Engineer: The target is the bacterial transcription elongation factor GreB: MSDDEDDDEGPPGLPAGTPFYMTPAGQAELVAELRRLWSEERPKVVEVVSWAAGLGDRSENADYQYGKRRLREIDRRVRFLRKRLERVQVVDPARTPKRDQVFFGATVTYARADDTEVTVTIVGVDEADSARHRISWVSPVARALLGARVGDLRRLRMPQGAEEIEVLAIAYPEP

The starting minibinder is: DEDDDEREITIIIIIMLLFFAAIENEEAEEEAEELMEELAESADGETLETLIKKAEEFLKENQ

Folding the sequences together gives this model.
Amino acid sequence: MSDDEDDDEGPPGLPAGTPFYMTPAGQAELVAELRRLWSEERPKVVEVVSWAAGLGDRSENADYQYGKRRLREIDRRVRFLRKRLERVQVVDPARTPKRDQVFFGATVTYARADDTEVTVTIVGVDEADSARHRISWVSPVARALLGARVGDLRRLRMPQGAEEIEVLAIAYPEP
Amino acid sequence: DEDDDEREITIIIIIMLLFFAAIENEEAEEEAEELMEELAESADGETLETLIKKAEEFLKENQ
Repeated sequence: MSDDEDDDEGPPGLPAGTPFYMTPAGQAELVAELRRLWSEERPKVVEVVSWAAGLGDRSENADYQYGKRRLREIDRRVRFLRKRLERVQVVDPARTPKRDQVFFGATVTYARADDTEVTVTIVGVDEADSARHRISWVSPVARALLGARVGDLRRLRMPQGAEEIEVLAIAYPEP
Repeated sequence: DEDDDEREITIIIIIMLLFFAAIENEEAEEEAEELMEELAESADGETLETLIKKAEEFLKENQ
């Protein structure tokens, strides 16, 4: 079995041993997906494949071919989710003791050099979502912000250049 | 430069681990916070390499 399963020693593209930090909400979402795939979708696909297998010429049965393909996709995803969930280190931002510093799970507002204000939330690599302004904790923006306090000037280093940013606000979920 | 990207990621990981160390170990809190700030601000290759080694040694001692 040589599918896309790597040794799951860390987030993809990161050094071995890198922790899989994740918020409780992110963990809950992965658990819910695993349960849905394993307990709801997979059994239905198995039934379709089993029914189609009994019809004779499997190579020409669209339900059989589709069902087998979907089953492989489900099994690959389930295997990934099980391995990832064993490796996550859950960090609850609501319980952060130093709420005046940027840390994992913080929502940070900063001013760019042109005075444009940007708000991002620092989350686990599996939780990043640019449409929701969630950035991975290992992104260049997160590097510039981690450890900062309101009023700090930080240098944001991007491939196209560097710029100075100012931390304007830091928020965490209420305990 | 891919070496620079890997170094950036390593720095970020170290900063996160230093923050955890500051939370979990009151005696180490001040040094962990100083290292975090120095790593976050440093761009100099030689200074940065020295800071990375210092932080890794600190983390090994305060696991």

Analyst: Every structure and outcome here is a model's prediction, not an experimental measurement.

Engineer: What do I13V and A43L do to the strength of the complex?

Analyst: They greatly weaken it in the prediction. Binder Ile13, in the first helix, rests against GreB's Pro15, Thr18 and Trp137, while loop residue Ala43 only grazes GreB's Arg157. The variant has no reliable placement. Valine may be too short for that patch, but its effect cannot be separated from the leucine's.

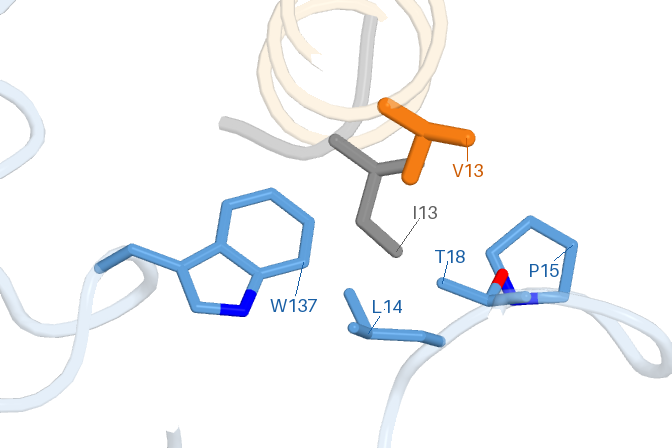
I13V is shown with the old side chain in gray, the new one in orange, and target Leu14, Pro15, Thr18 and Trp137 in blue. Dashes in these pictures mark polar contacts in a single prediction; the discussion ignores those that don't recur across predictions.

Engineer: Is binding diminished with L39W and A40Q?

Analyst: Yes, predicted binding is diminished. In the binder's second helix, Leu39 makes a backbone hydrogen bond to GreB's Arg143, and Ala40 brushes GreB's Arg143, Arg154 and Arg157. Larger side chains might crowd this edge, though the new contacts are too uncertain to tell.

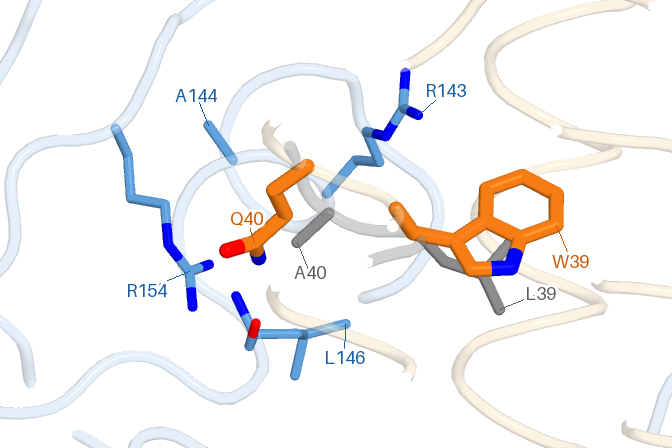
L39W and A40Q are laid onto the earlier pose beside target Arg143, Ala144, Leu146 and Arg154.

Engineer: How should I12W with F19M rank against the baseline?

Analyst: Below it in predicted binding. Binder Ile12 lies against GreB's Trp137, Val138 and Arg143, and binder Phe19 against GreB's Lys98, Gln101 and Phe103. The variant cannot be placed with confidence. Both replacements are hydrophobic, so shape is a plausible problem.

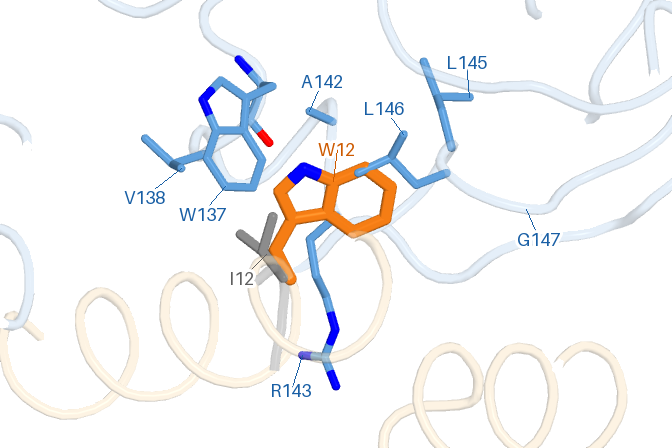
I12W is overlaid on the earlier pose near target Trp137, Val138, Arg143 and Leu146.

Engineer: What do A22L and I23M do to the complex?

Analyst: They are predicted to weaken it. Binder Ala22 hardly reaches GreB's Lys98, and binder Ile23 leans on GreB's Pro97. Longer side chains may fit poorly against this target loop, but there is no dependable pose to confirm that.

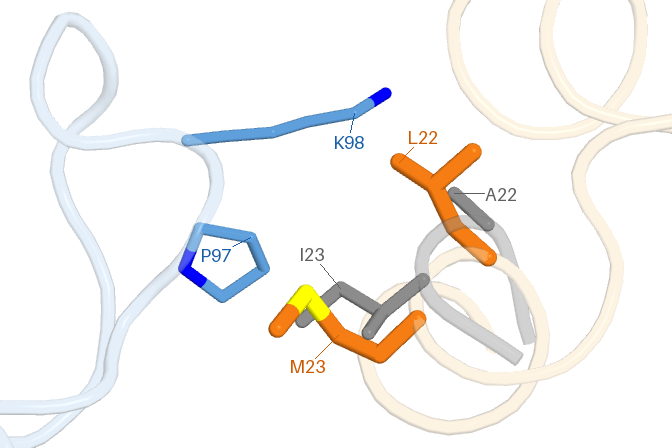
A22L and I23M are laid onto the earlier pose beside target Pro97 and Lys98.

Engineer: Is binding diminished with E8Q and M16V?

Analyst: Yes, sharply, according to the prediction. Binder Glu8 forms a salt bridge with GreB's Arg143, and binder Met16 reaches among GreB's Tyr21, Phe103, Phe104, Trp137 and Leu146. Glutamine lacks the charge and valine the reach, so either could explain why the variant finds no convincing position.

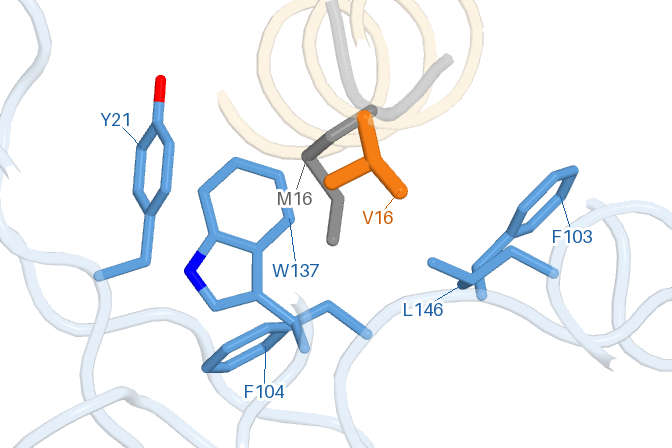
M16V is shown among target Tyr21, Phe103, Phe104, Trp137 and Leu146.

Engineer: Where does F19Q with E33Y rank against the baseline?

Analyst: Far above it in predicted binding, and both mutations enter the new baseline. Binder Phe19 lay against GreB's Lys98, Gln101 and Phe103; Gln19 instead meets GreB's Val91 and Phe104, hydrogen bonding to the latter's backbone. Binder Glu33 gives up salt bridges to GreB's Lys98 and Arg149, while Tyr33 settles against GreB's Thr96, Pro97, Lys98 and Phe103.

The pose shifts too. Binder Ile15 now touches target Phe103, which binder Met16 and Phe20 leave, and binder Ile23 trades target Pro97 for a backbone hydrogen bond to target Arg95. Tyrosine seems to take over the old phenylalanine's patch while glutamine satisfies a polar backbone group, though neither can be credited alone.

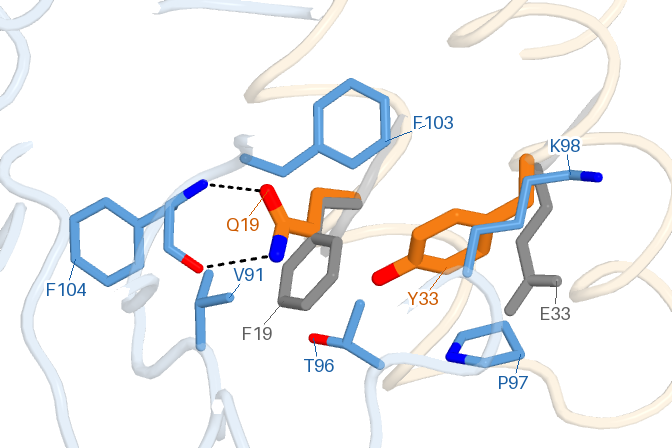
F19Q and E33Y are shown near target Val91, Pro97, Lys98, Phe103 and Phe104, with the old binder laid onto the new pose.

Engineer: What do M16A and E29R do to the strength of the complex?

Analyst: They lower its computed strength. Binder Met16 touches GreB's Tyr21, Phe104 and Trp137, and alanine no longer reaches Phe104. Binder Arg29 keeps the glutamate's contact with GreB's Pro97 but brings positive charge near GreB's Arg95. Lost packing and repulsion could each contribute.

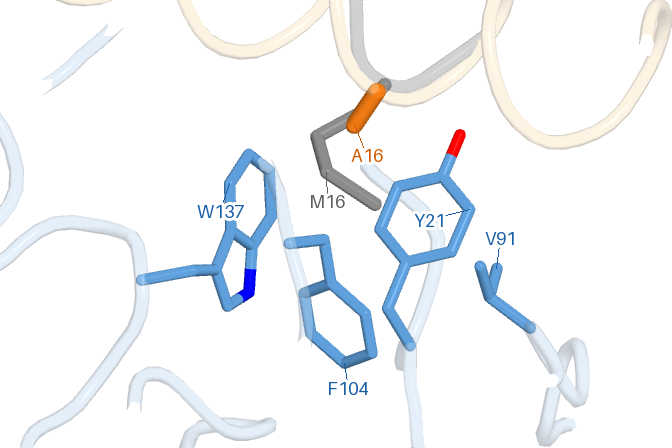
M16A is shown among target Tyr21, Val91, Phe104 and Trp137.

Engineer: Does binding diminish with I12A and F20L?

Analyst: Yes, it is expected to. Binder Ala12 keeps GreB's Trp137 but loses the isoleucine's contacts with GreB's Arg143 and Leu146. Binder Phe20 spans GreB's Tyr21, Gln89, Val90 and Val91, whereas leucine retains only Gln89. The thinner packing apparently outweighs a new salt bridge from binder Glu8 to target Arg157.

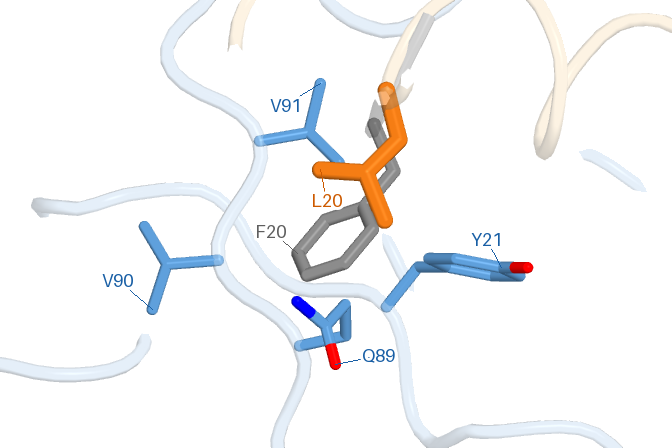
F20L is shown beside target Tyr21, Gln89, Val90 and Val91.

Engineer: How does I9W with A40E compare with the baseline?

Analyst: It ranks far below in modelled binding. Binder Ile9 touches GreB's Leu14, but tryptophan goes to GreB's Val138 and Arg143. Binder Glu40 hydrogen bonds to target Gln101, where alanine only skimmed target Gly147. The pose shifts, separating binder Ile12, Ile13 and Ile15 from target Trp137, Pro15 and Leu146, respectively. The new contacts seem a poor exchange for that hydrophobic fit.

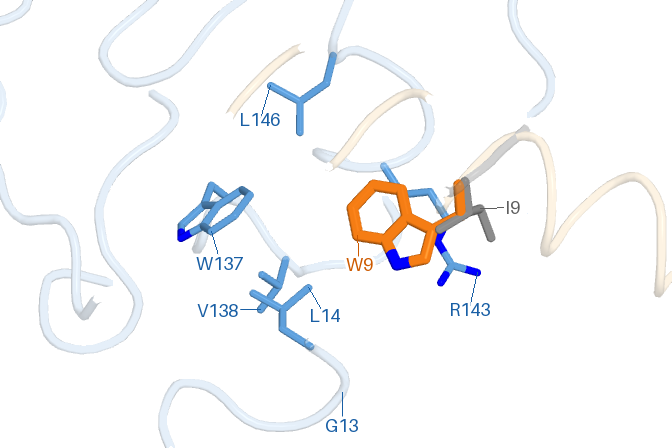
I9W is shown near target Leu14, Trp137, Val138 and Arg143, with the old binder laid onto the new pose.

Engineer: What effect do E8K and I23V have on the complex?

Analyst: They weaken it greatly in the prediction, leaving no trustworthy pose. Binder Glu8 lies against GreB's Arg143, where lysine could be repelled. Binder Ile23 contacts GreB's Val91 and Arg95, with a backbone hydrogen bond to the arginine. Valine could keep that bond in principle, but offers less surface to support it.

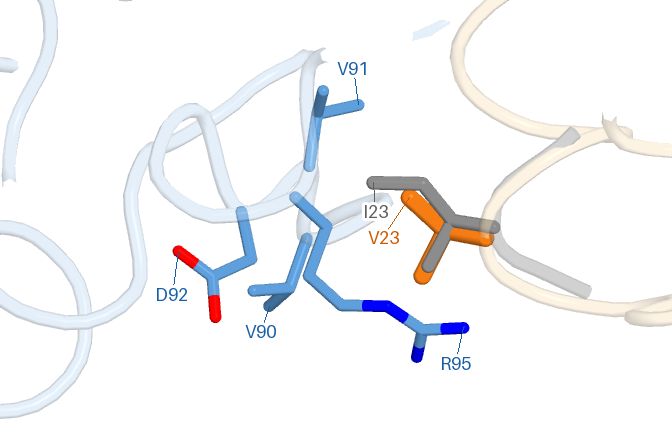
I23V is shown beside target Val90, Val91, Asp92 and Arg95.

Engineer: Is binding diminished with E29L and E37R?

Analyst: Yes, predicted binding falls steeply. Binder Leu29 still touches GreB's Pro97, as glutamate did. Binder Glu37, however, formed salt bridges with GreB's Lys98 and Arg149, and arginine puts a like charge beside Arg149. Binder Glu41 also loses its bridge to that residue. The charge reversal is the likelier cause, although this step does not isolate it.

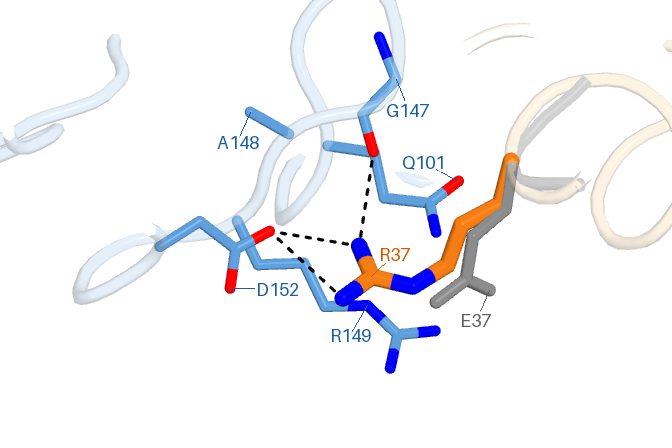
E37R is shown near target Gln101, Arg149 and Asp152, with the old binder laid onto the new pose.

Engineer: How should F20V with E37D rank against the baseline?

Analyst: Above it in predicted binding, so both mutations are carried forward. Binder Val20 keeps GreB's Tyr21 and releases GreB's Gln89, Val90 and Val91. Binder Met16 gains Val91 as binder Gln19 loses it. Binder Asp37 keeps the salt bridge to target Arg149 and exchanges the one to target Lys98 for a hydrogen bond to target Gln101. The shorter acid may suit this polar patch, or valine may make room for the methionine.

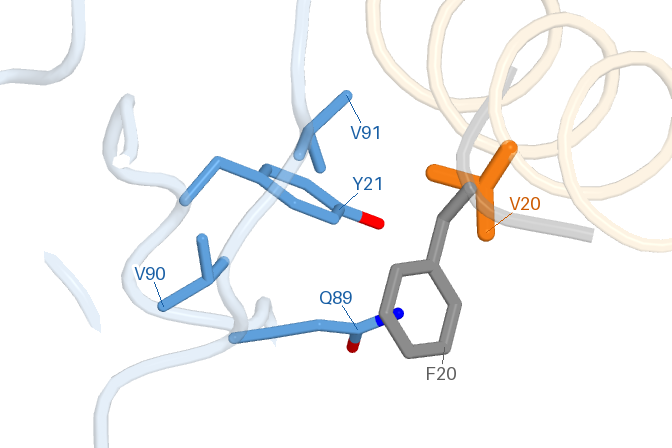
F20V is shown beside target Tyr21, Gln89, Val90 and Val91.

Engineer: What do M16V and A43L do to the strength of the complex?

Analyst: They are predicted to reduce it. Binder Val16 keeps GreB's Tyr21, Phe104 and Trp137 but loses the methionine's contact with GreB's Val91, and binder Val20 comes off Tyr21. Binder position 43 has no stable target contact either way. The shorter side chain at 16 is a plausible cause, despite extra packing by binder Ile12.

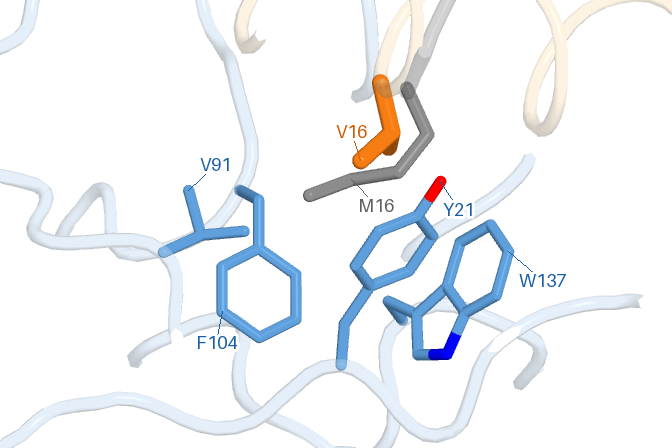
M16V is shown among target Tyr21, Val91, Phe104 and Trp137.

Engineer: Is binding diminished when M16V comes with L17K?

Analyst: Yes, computed binding drops. Again binder position 16 loses GreB's Val91, and binder Val20 loses GreB's Tyr21. Binder Leu17 only brushes that tyrosine, and lysine merely skims it and target Pro19. The salt bridge from binder Glu41 to target Arg149 also goes. The recurring losses point toward the shared mutation.

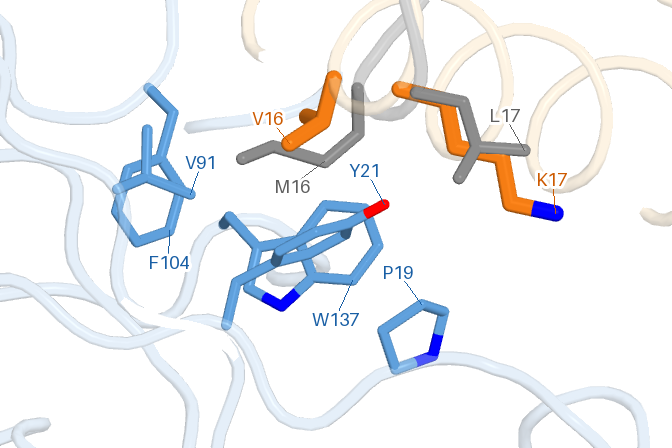
M16V and L17K are shown near target Pro19, Tyr21, Val91, Phe104 and Trp137.

Engineer: Where does M16V with D44Q rank?

Analyst: Far below the baseline in predicted binding. Binder Val16 again misses GreB's Val91, and target Leu146 touches binder Ile12 instead of Ile15. Neither aspartate nor glutamine at binder loop position 44 holds a lasting target contact, so the contacts do not explain why this drop is larger.

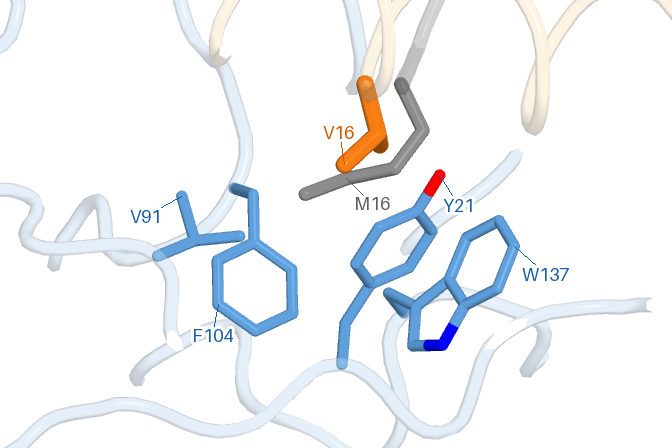
M16V is shown beside target Tyr21, Val91, Phe104 and Trp137.

Engineer: What do I13V and D44Q do to the complex?

Analyst: They weaken it in the prediction. Binder Ile13 touches GreB's Pro15 and Thr18, while valine keeps only Thr18, and binder Ile9 picks up the proline. Binder position 44 still has no steady partner on GreB. Isoleucine's extra carbon probably helps, though an effect of the loop mutation remains possible.

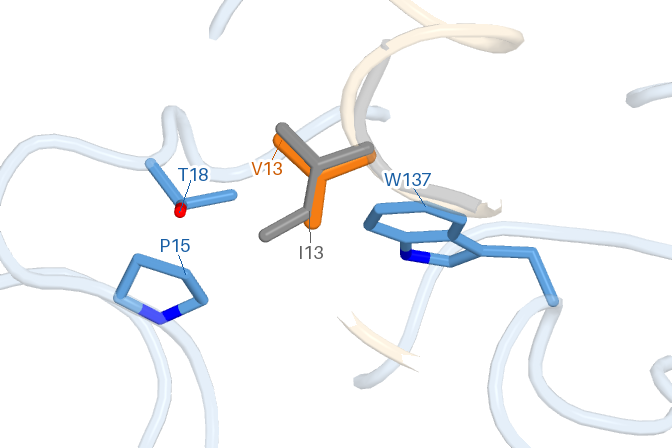
I13V is shown beside target Pro15, Thr18 and Trp137.

Engineer: Is binding diminished with E29F and M36E?

Analyst: Yes, the predicted loss is large. Binder Phe29 keeps the glutamate's contact with GreB's Pro97 and adds GreB's Lys98. Binder Glu36 still meets target Phe103, but sets a charge against a ring that methionine covered, which is probably costly. Binder Met16, Val20 and Glu41 also lose target Val91, Tyr21 and Arg149, respectively. New salt bridges from binder Asp5 and Glu8 evidently do not compensate.

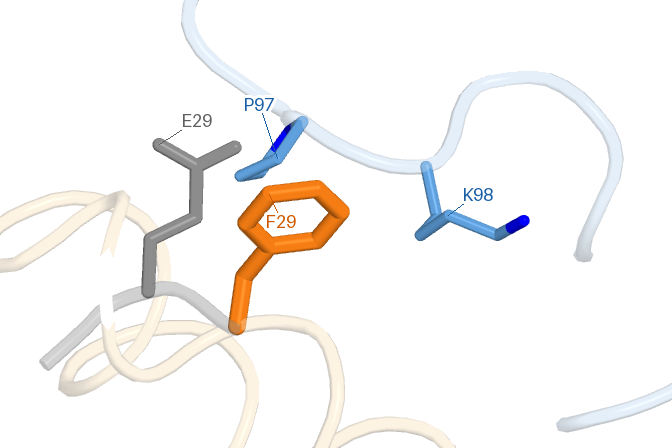
E29F is shown beside target Pro97 and Lys98.

Engineer: Which design is best overall?

Analyst: The one carrying F19Q, F20V, E33Y and E37D. Its interface is modelled with confidence, and its predicted binding is far better than the starting design's: DEDDDEREITIIIIIMLLQVAAIENEEAEEEAYELMDELAESADGETLETLIKKAEEFLKENQ

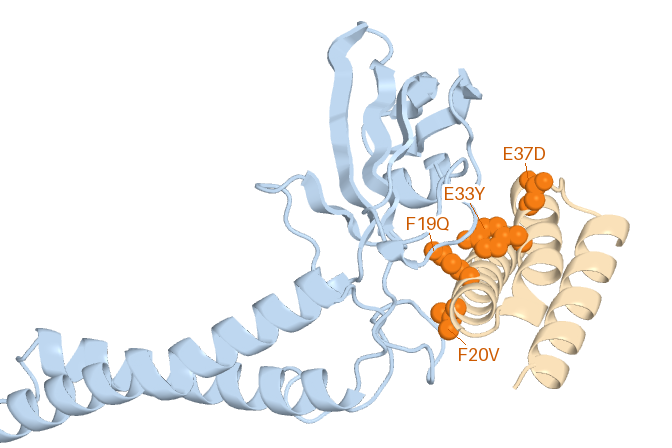
The whole final complex is shown with the target in pale blue, the binder in pale orange, and side chains that differ from the start as orange spheres.

Engineer: What does GreB want from a binder?

Analyst: The predictions favor a hydrophobic first helix, with Ile12 against GreB's Trp137 and Arg143, Ile13 against its Pro15 and Thr18, and Ile15 against its Phe103 and Leu146. They favor a long, flexible Met16 among GreB's Tyr21, Val91, Phe104 and Trp137, with a compact Val20 alongside. Binder Gln19 adds a hydrogen bond to the backbone of target Phe104, and binder Ile23 holds on to target Arg95.

On the second helix, they favor an aromatic Tyr33 against GreB's Pro97, Lys98 and Phe103, a nonpolar Met36 on that same phenylalanine, and acidic Asp37 and Glu41 facing GreB's Arg149.

They disfavor shortening binder positions 12, 13, 16 or 23, tryptophan at 9, 12 or 39, positive charge at 8, 29 or 37 near GreB's arginines, and an acid at 36. Because the mutations come in pairs, each preference for a single position remains an inference.